The target is a proteophosphoglycan from Rhodospirillaceae, possibly a single domain of the full protein. Its binding site combines an exposed strand, a hydrophobic helical face and neighboring loops, with charged residues around them.

Target sequence: MAGSYKKTKSSDMQLTEPSKQVERIADLESRIPIKDFEMRIAKDGVWYHQGKPIKRLPLVKLFASVLRKEEDESYWLVTPVEKGTIEVEDAPFLAVEVQRVISNENKPFNTDFSFRTNLDEVVTCGLEHPLRVDVDPETEEPNPYIVVRDGLEAKITRSVFYELIDAANERIIDGKRFLGIWSKGIFFQLGQIDTD

The binder is a nanobody, numbered sequentially along its chain rather than by an antibody convention.

Starting sequence: QVQLVESGGALVQPGGSLRLSCAASGFTNDAYLMSWYRQAPGKEREWVAAILSLDNWTSYEDSVKGRFTISRDDARNTVYLQMNSLKPEDTAVYYCARYDFLPSVIESYWGQGTQVTVSS

Predicted complex (target, then binder):
């Protein structure tokens, strides 16, 4: 979409400051042509283009800034000039560090858990960034995730997940015992404790 | 202060070539997208080509593929559009645009344009 152009009032032509616009990408999408980006985000968080890893972190961060997840669970890169789906093997981000953040608020457990992604985004587990754990029904292996933004999730690495387990509290819900963490006054389940 | 200044527009015959320049100054963000757009009289502006900062990732509108080449000279803060095999349908005002990406929003900056006329 074209921006407005600044005009001078008193001369035929002269150099002027460029026009600036601030727009939501969602407002532009209907006219953007679809192109094949030939890109994939692997389970280990490495981005590939045409089968080759993208090694420059600032470039990966730029592509991540235009990444969107649609309601049909597909992943798209959306720029002002082109859009297209990309392959995401598991989640588009990894949560590679966690730290306990002390809160002065009067709430159940005054501790919050903040996660840092492989692309250096930091989010605090809570209503805006909920944590979930999917258990594979065949292997019983837990698959933990945290929402980073706009439905985009980070897969929590095994080492970070074990840090959460070590910091977890027990809670009885509907007669069952769970391990979980309190963050922003909300209990996020990590797994059920087997009493047998 | 930021500036985007296009230059190089001219009158040329069909089959001819031109190189447009877009000189940028005053920008501080090193992660951005630079694009060329064109607008013919009475028509909507259309995208022509784009080049990503930090890499030589380029993309082209289908009608100009193989004829136009976008490139970047970081030392001069200038983006070029080499236009070969020009056709009368390429006649337009060509605009340079820069996009800075933020979460959920785009800041876009536009130059004043340069006229390209392809006519015998």
């Amino acid at each position: 979409m074209a921006g407005s152009y600044k005009k001078t009032k008193s001369s035929d032509m002269q150099l002027t400051e460029p026009s600036k616009q601030v727009e939501r990408i969602a407002d532009l999408e209907s006219r953007i042509p679809i192109k094949d980006f030939e890109m994939r985000i692997a389970k280990d968080g490495v981005w590939y283009h045409q089968g080759k890893p993208i090694k420059r972190l600032p470039l990966v961060k730029l592509f991540a800034s235009v990444l969107r997840k649609e309601e049909d669970e597909s992943y798209w890169l959306v720029t002002p000039v082109e859009k297209g789906t990309i392959e995401v093997e598991d989640a588009p981000f990894l949560a590679v560090e966690v730290q306990r953040v002390i809160s002065n608020e009067n709430k159940p457990f005054n501790t919050d858990f903040s996660f840092r992604t492989n692309l250096d985004e930091v989010v605090t587990c809570g209503l805006e960034h909920p944590l979930r754990v999917d258990v594979d029904p065949e292997t019983e292996e837990p698959n933990p995730y945290i929402v980073v933004r706009d439905g985009l999730e980070a897969k929590i690495t095994r080492s970070v997940f074990y840090e959460l387990i070590d910091a977890a509290n027990e809670r009885i819900i509907d007669g069952k015992r769970f391990l979980g963490i309190w963050s922003k006054g909300i209990f996020f389940q990590l797994g059920q404790i087997d009493t047998d | 202060q930021v500036q985007l200044v296009e230059s190089g527009g001219a009158l040329v015959q069909p089959g001819g070539s031109l190189r447009l320049s877009c000189a940028a100054s005053g920008f501080t963000n090193d992660a951005y997208l630079m694009s060329w757009y064109r607008q013919a009289p009475g028509k909507e502006r259309e995208w022509v080509a784009a080049i990503l900062s930090l890499d030589n990732w380029t993309s082209y509108e289908d009608s100009v593929k193989g004829r136009f080449t976008i490139s970047r000279d970081d030392a001069r803060n200038t983006v070029y559009l080499q236009m070969n095999s020009l056709k009368p349908e390429d006649t337009a005002v060509y605009y340079c645009a820069r996009y800075d990406f933020l979460p959920s929003v785009i800041e876009s900056y536009w130059g004043q344009g340069t006229q390209v006329t392809v006519s015998s």

All structures and binding outcomes described here are computed, not measured. Each round mutates the baseline, meaning the best design so far, and is compared with it.

What does E107Y, in the binder's CDR3 loop, do to the starting design?

Prediction: The mutation is predicted to be strongly deleterious. Binder Glu107 lies against target Lys20 and forms a salt bridge with it, whereas the variant cannot be placed reliably on the target. A bulky ring may fit poorly beside this target strand.

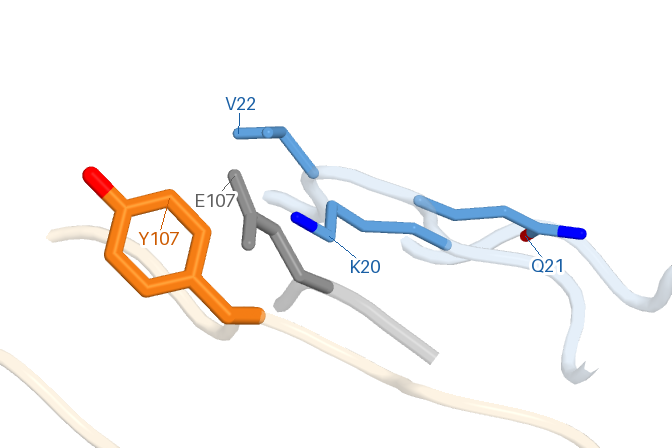
E107Y near target Lys20, Gln21 and Val22, with the old side chain gray, the new one orange and target residues blue. Only one of the repeated predictions is pictured each time, with dashes for its possible hydrogen bonds; the text goes by what most predictions agree on, which may be fewer bonds.

How does S35R/Y109F, spanning CDR1 and CDR3, compare with the baseline?

Prediction: It is predicted to bind far worse, with no dependable bound structure. Binder Ser35 only grazes target Val81, while Tyr109 rests on target Pro18 and Lys20. A long, charged arginine could crowd the interface, but its effect cannot be separated from the loss of the tyrosine hydroxyl.

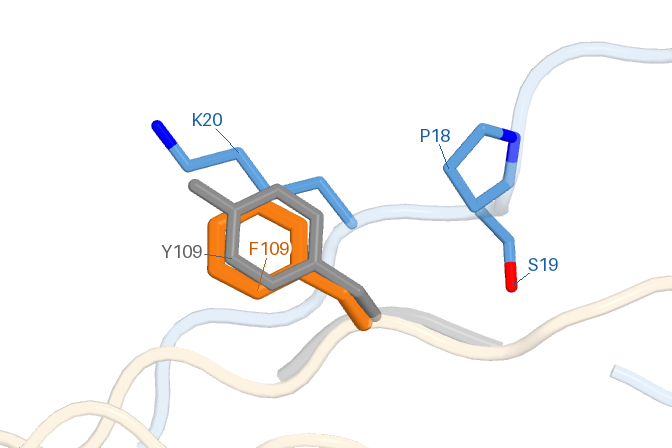
Y109F beside target Pro18, Ser19 and Lys20.

What follows when S104A removes a hydroxyl from CDR3?

Prediction: The change is predicted to be neutral and is not kept. Binder Ser104 brushes target Glu23, Arg24, Ile25 and Asp150. Alanine makes a backbone hydrogen bond with target Ile25, which alone seems too little to matter.

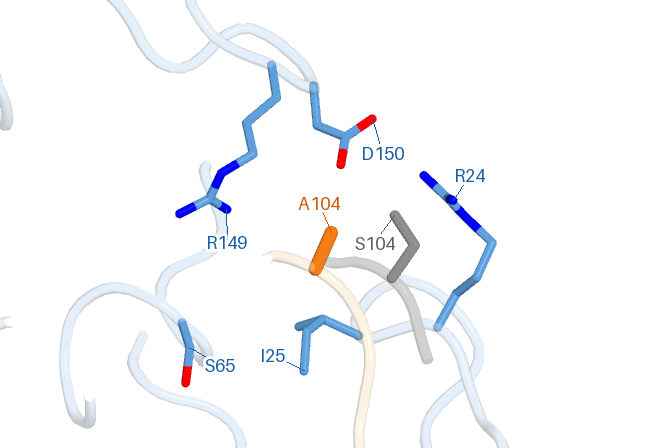
S104A among target Arg24, Ile25, Ser65, Arg149 and Asp150.

What is the effect of placing a charge in CDR3 with I106E?

Prediction: This is computed to be highly unfavorable. Binder Ile106 pairs its backbone with target Glu23 and sets its side chain against target Ile25 and Pro80. With glutamate, no convincing complex emerges, probably because burying a charge among these nonpolar residues is costly.

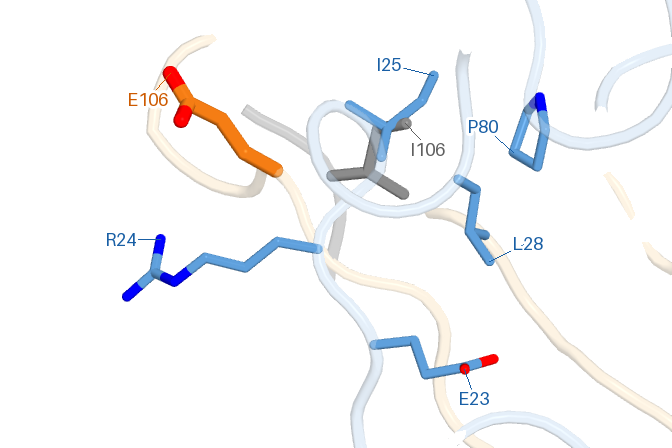
I106E with target Glu23, Ile25, Leu28 and Pro80.

How does the design fare with S104R, a long, basic side chain in CDR3?

Prediction: It is predicted to bind better and becomes the baseline. Binder Arg104 forms a backbone hydrogen bond with target Ile25 and a salt bridge with target Asp150, despite approaching the like charge of target Arg149. Alanine makes the same backbone bond without benefit, so the salt bridge may be arginine's advantage. Elsewhere, binder Ile106 reaches target Leu28, and binder Leu54 stops packing against target Arg56.

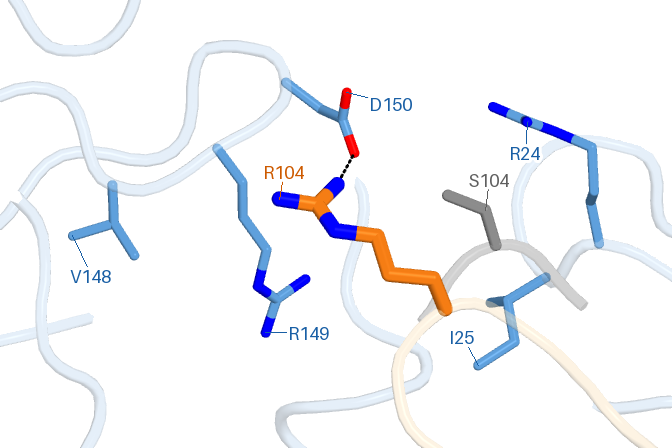
S104R near target Ile25, Arg149 and Asp150.

With Arg104 in the binder, what does L54D/D55Y/V105L do?

Prediction: The combination is predicted to be deleterious. In CDR2, Asp54 gains a salt bridge with target Arg56 but gives up leucine's backbone hydrogen bond to that residue and its contacts with target Pro58, Leu59 and Leu62. Binder Tyr55 finds no stable partner, whereas Asp55 touches target Leu59. In CDR3, Leu105 retains target Val22 and Arg24 but loses Glu23. The lost contacts plausibly outweigh the new charge pair.

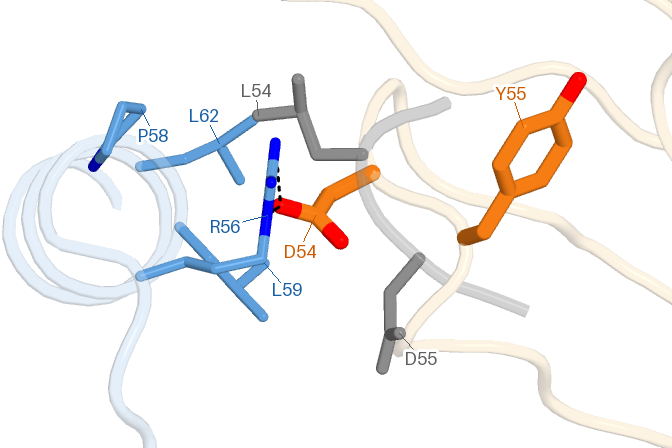
L54D/D55Y beside target Arg56, Pro58, Leu59 and Leu62.

Where does S59R/I106L/Y109W, in CDR2 and CDR3, rank?

Prediction: It is predicted to bind worse. Binder Arg59 replaces serine's hydrogen bonds to target Lys35 and Glu82 with a salt bridge to Glu82. Binder Leu106 and Trp109 keep their predecessors' partners. Elsewhere, some packing is gained, while binder Leu54 loses target Leu59. These contacts do not clearly explain the decline.

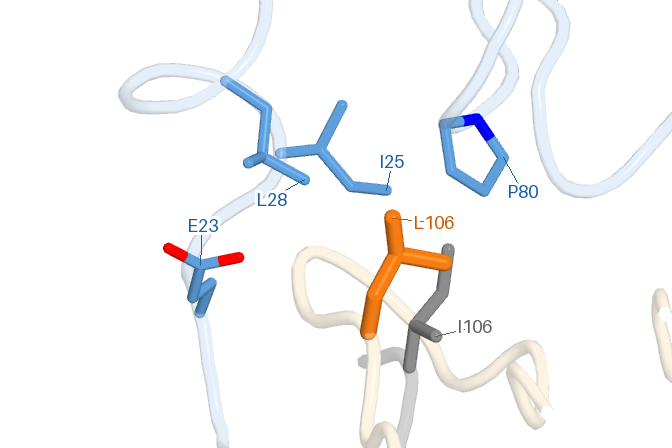
I106L with target Glu23, Ile25, Leu28 and Pro80.

What happens when CDR3 receives F101V/R104E/E107Y?

Prediction: The set is computed to be very unfavorable, leaving the binder's position uncertain. In the baseline, Phe101 covers target Leu62, Val66 and Pro80, while Arg104 and Glu107 pair with target Asp150 and Lys20, respectively. Reduced hydrophobic coverage, repulsion from target Asp150 and the tyrosine already tried alone could all contribute.

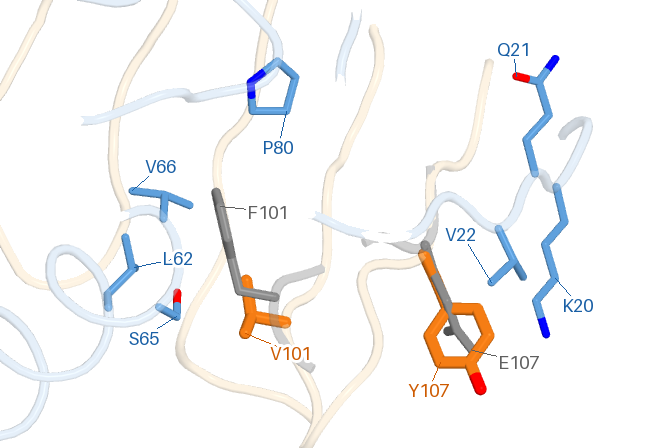
F101V/E107Y overlaid on the baseline pose, near target Lys20, Val22, Leu62, Val66 and Pro80.

How do the chemically similar replacements L54I/S59Q/I106V perform?

Prediction: Together they are predicted to be strongly deleterious. Binder Ile54 keeps target Pro58 and Leu59 but loses Leu62 and the hydrogen bond to Arg56. Binder Gln59 touches target Glu82 without serine's hydrogen bonds, and the shorter Val106 no longer reaches target Leu28. Several small losses may add up.

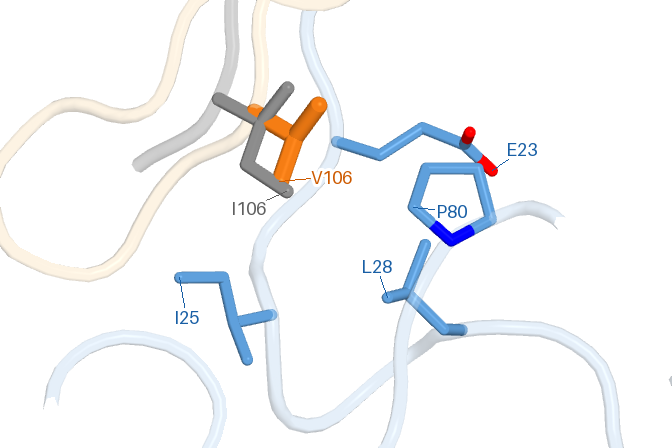
I106V beside target Glu23, Ile25, Leu28 and Pro80.

What comes of Y32V/W57E/I106N, one mutation in each CDR?

Prediction: The variant is predicted to bind much worse and has no trustworthy docked arrangement. In the baseline, Tyr32 skims target Leu62, Trp57 lies against target Phe37 and His49, and Ile106 meets target Ile25, Leu28 and Pro80. Making the latter two binder positions polar probably removes useful hydrophobic packing.

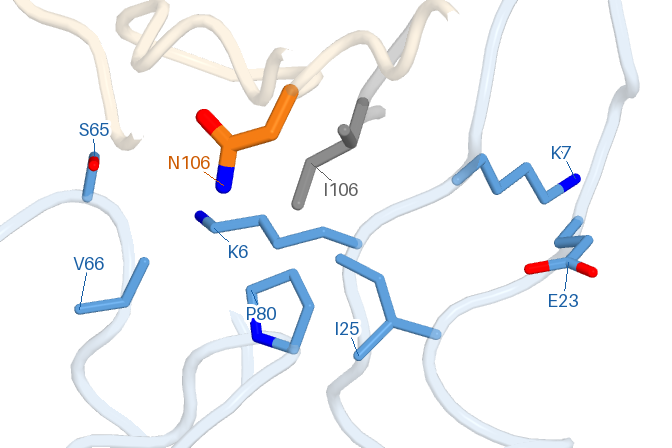
I106N among target Glu23, Ile25, Val66 and Pro80.

How does L54I/F101Y/E107Y affect the design?

Prediction: It is computed to be highly unfavorable, and the binder shifts on the target. Binder Tyr107 touches target Val22 instead of pairing with Lys20, Tyr101 loses target Pro80, and Ile54 loses target Leu62 and the hydrogen bond to Arg56. The backbone bond between binder Arg104 and target Ile25 also disappears. E107Y could suffice to explain this, given its result alone, so the other mutations are hard to judge.

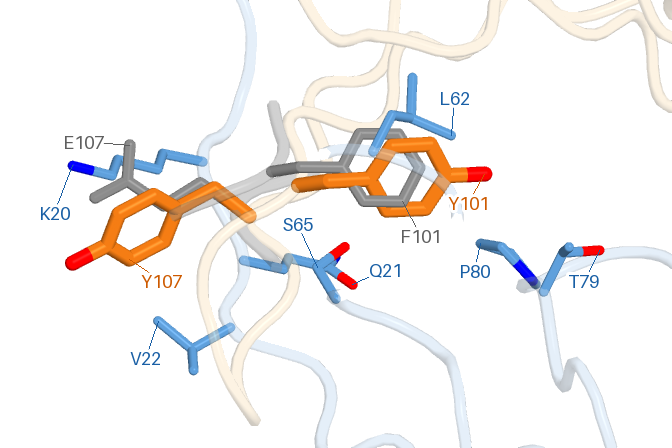
F101Y/E107Y near target Lys20, Val22, Leu62 and Pro80.

What is expected from L52D/L54W in CDR2?

Prediction: This pair is predicted to be severely deleterious, yielding no reliable complex. Binder Leu52 and Leu54 together cover target Pro58, Leu59, Leu62 and Phe63. Aspartate is probably ill suited to that hydrophobic helix, and tryptophan may be too large, though neither is tested alone.

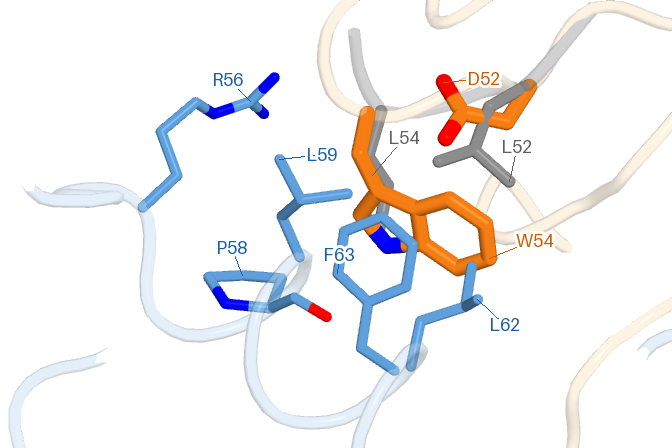
L52D/L54W overlaid on the baseline pose, with target Arg56, Pro58, Leu59, Leu62 and Phe63.

How does S35F/F101K, in CDR1 and CDR3, compare?

Prediction: It is predicted to bind far worse, and its placement is unresolved. Lysine puts a charge where binder Phe101 meets the nonpolar target residues Leu62, Val66 and Pro80. Phenylalanine adds bulk where binder Ser35 lightly touches target Val81. Either could disrupt the fit.

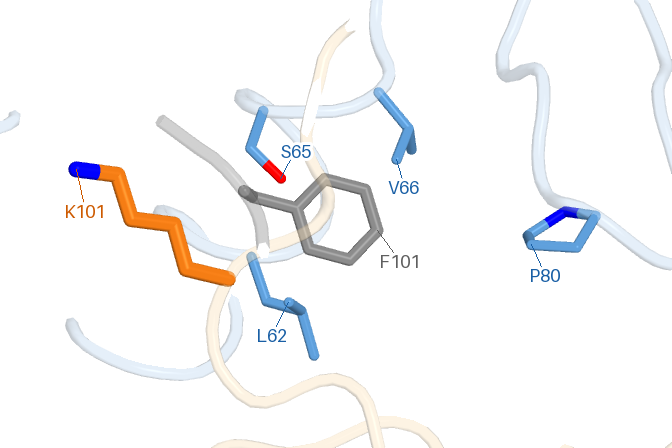
F101K beside target Leu62, Ser65, Val66 and Pro80.

What does L33M, in CDR1, do by itself?

Prediction: It is predicted to be neutral, so the baseline still carries only S104R. Methionine preserves leucine's contact with target Val81 and adds target Thr79, while binder Ala50 also meets Val81. Either hydrophobic side chain appears adequate here.

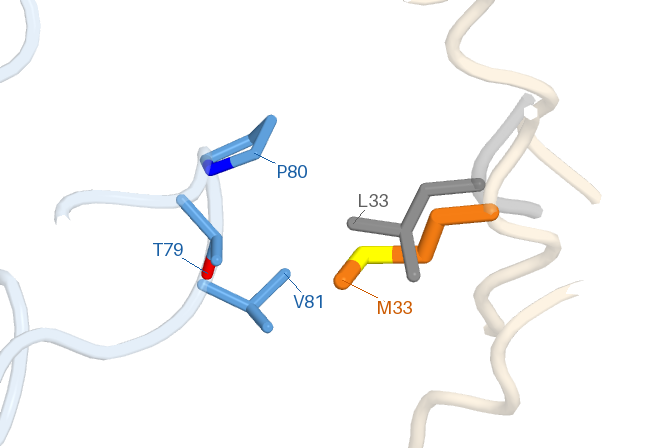
L33M near target Thr79, Pro80 and Val81.

What results from combining A31T/L33M/E107V?

Prediction: The combination is predicted to be beneficial, and all three mutations enter the baseline. Binder Thr31 rests against target Leu62, which alanine only grazes, and Met33 keeps target Val81. Binder Val107 gives up the salt bridge but lies against target Lys20 and Val22. Valine's compact, branched shape favors strands and may fit where tyrosine does not. Since L33M alone is neutral, the gain probably involves A31T, E107V or both.

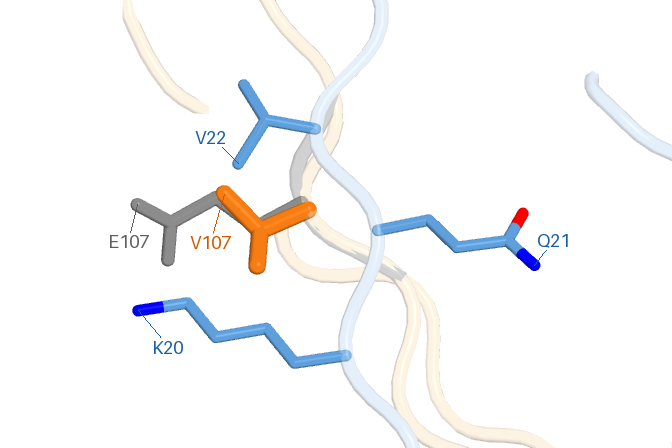
E107V with target Lys20, Gln21 and Val22.

On this baseline, what is the effect of L54I/R104G?

Prediction: The pair is computed to be favorable and is kept. Binder Gly104 loses the salt bridge to target Asp150, but also the like charge near target Arg149, and its backbone bonds with both target Ile25 and Ser65. Neighboring Pro103 now meets target Glu121 and Arg149, suggesting that glycine lets the loop settle closer, although binder Ile106 loses target Leu28. Binder Ile54 keeps target Pro58 and Leu59 but drops the hydrogen bond to target Arg56, which gains a salt bridge with binder Asp55. Neither mutation can be credited alone.

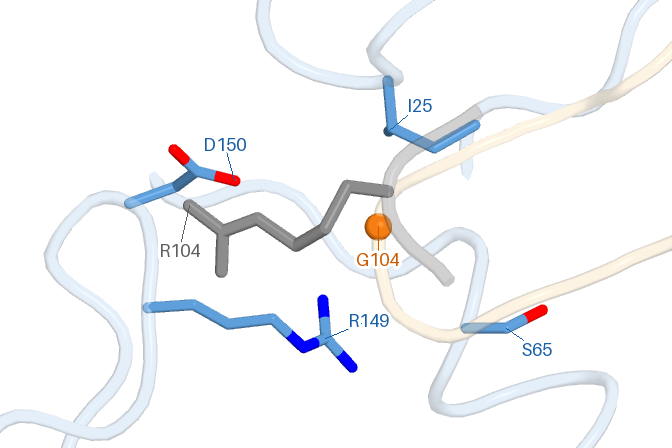
R104G among target Ile25, Ser65, Arg149 and Asp150.

The best design overall carries A31T/L33M/L54I/R104G/E107V. It is predicted to bind far better than the start, with a confidently modelled interface.

Final sequence: QVQLVESGGALVQPGGSLRLSCAASGFTNDTYMMSWYRQAPGKEREWVAAILSIDNWTSYEDSVKGRFTISRDDARNTVYLQMNSLKPEDTAVYYCARYDFLPGVIVSYWGQGTQVTVSS

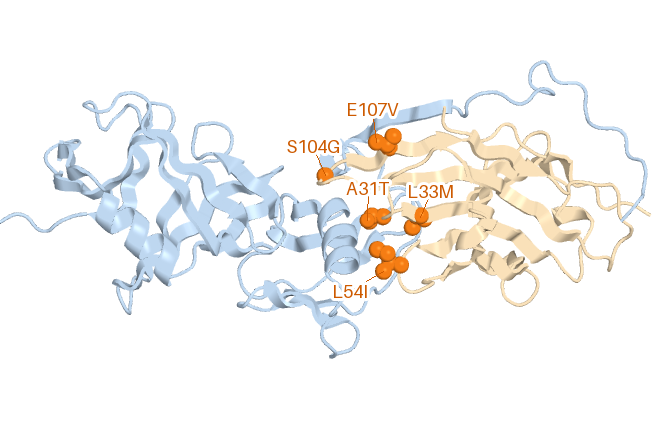
The final complex, with the target pale blue, the binder pale orange and side chains that differ from the start as orange spheres.

Against this target, the predictions favor a binder whose backbone at positions 104, 106, 108 and 110 pairs with target Ile25, Glu23, Gln21 and Ser19. Hydrophobic side chains support that pairing: binder Ile106 on target Ile25 and Pro80, Phe101 on target Leu62, Val66 and Pro80, and Tyr109 on target Pro18 and Lys20. In CDR2, the favored designs keep Leu52 and a branched aliphatic residue at 54 against the target helix, Trp57 against target His49, and Ser59 bonded to target Glu82.

Some binder positions allow alternatives: leucine or methionine at 33, glutamate or valine at 107, and arginine or glycine at 104, with valine and glycine favored as parts of combinations. The predictions argue most directly against tyrosine at 107 and glutamate at 106. Less directly, because the evidence comes from combined mutations, they discourage charges at 52, 57 and 101 and bulky residues at 35.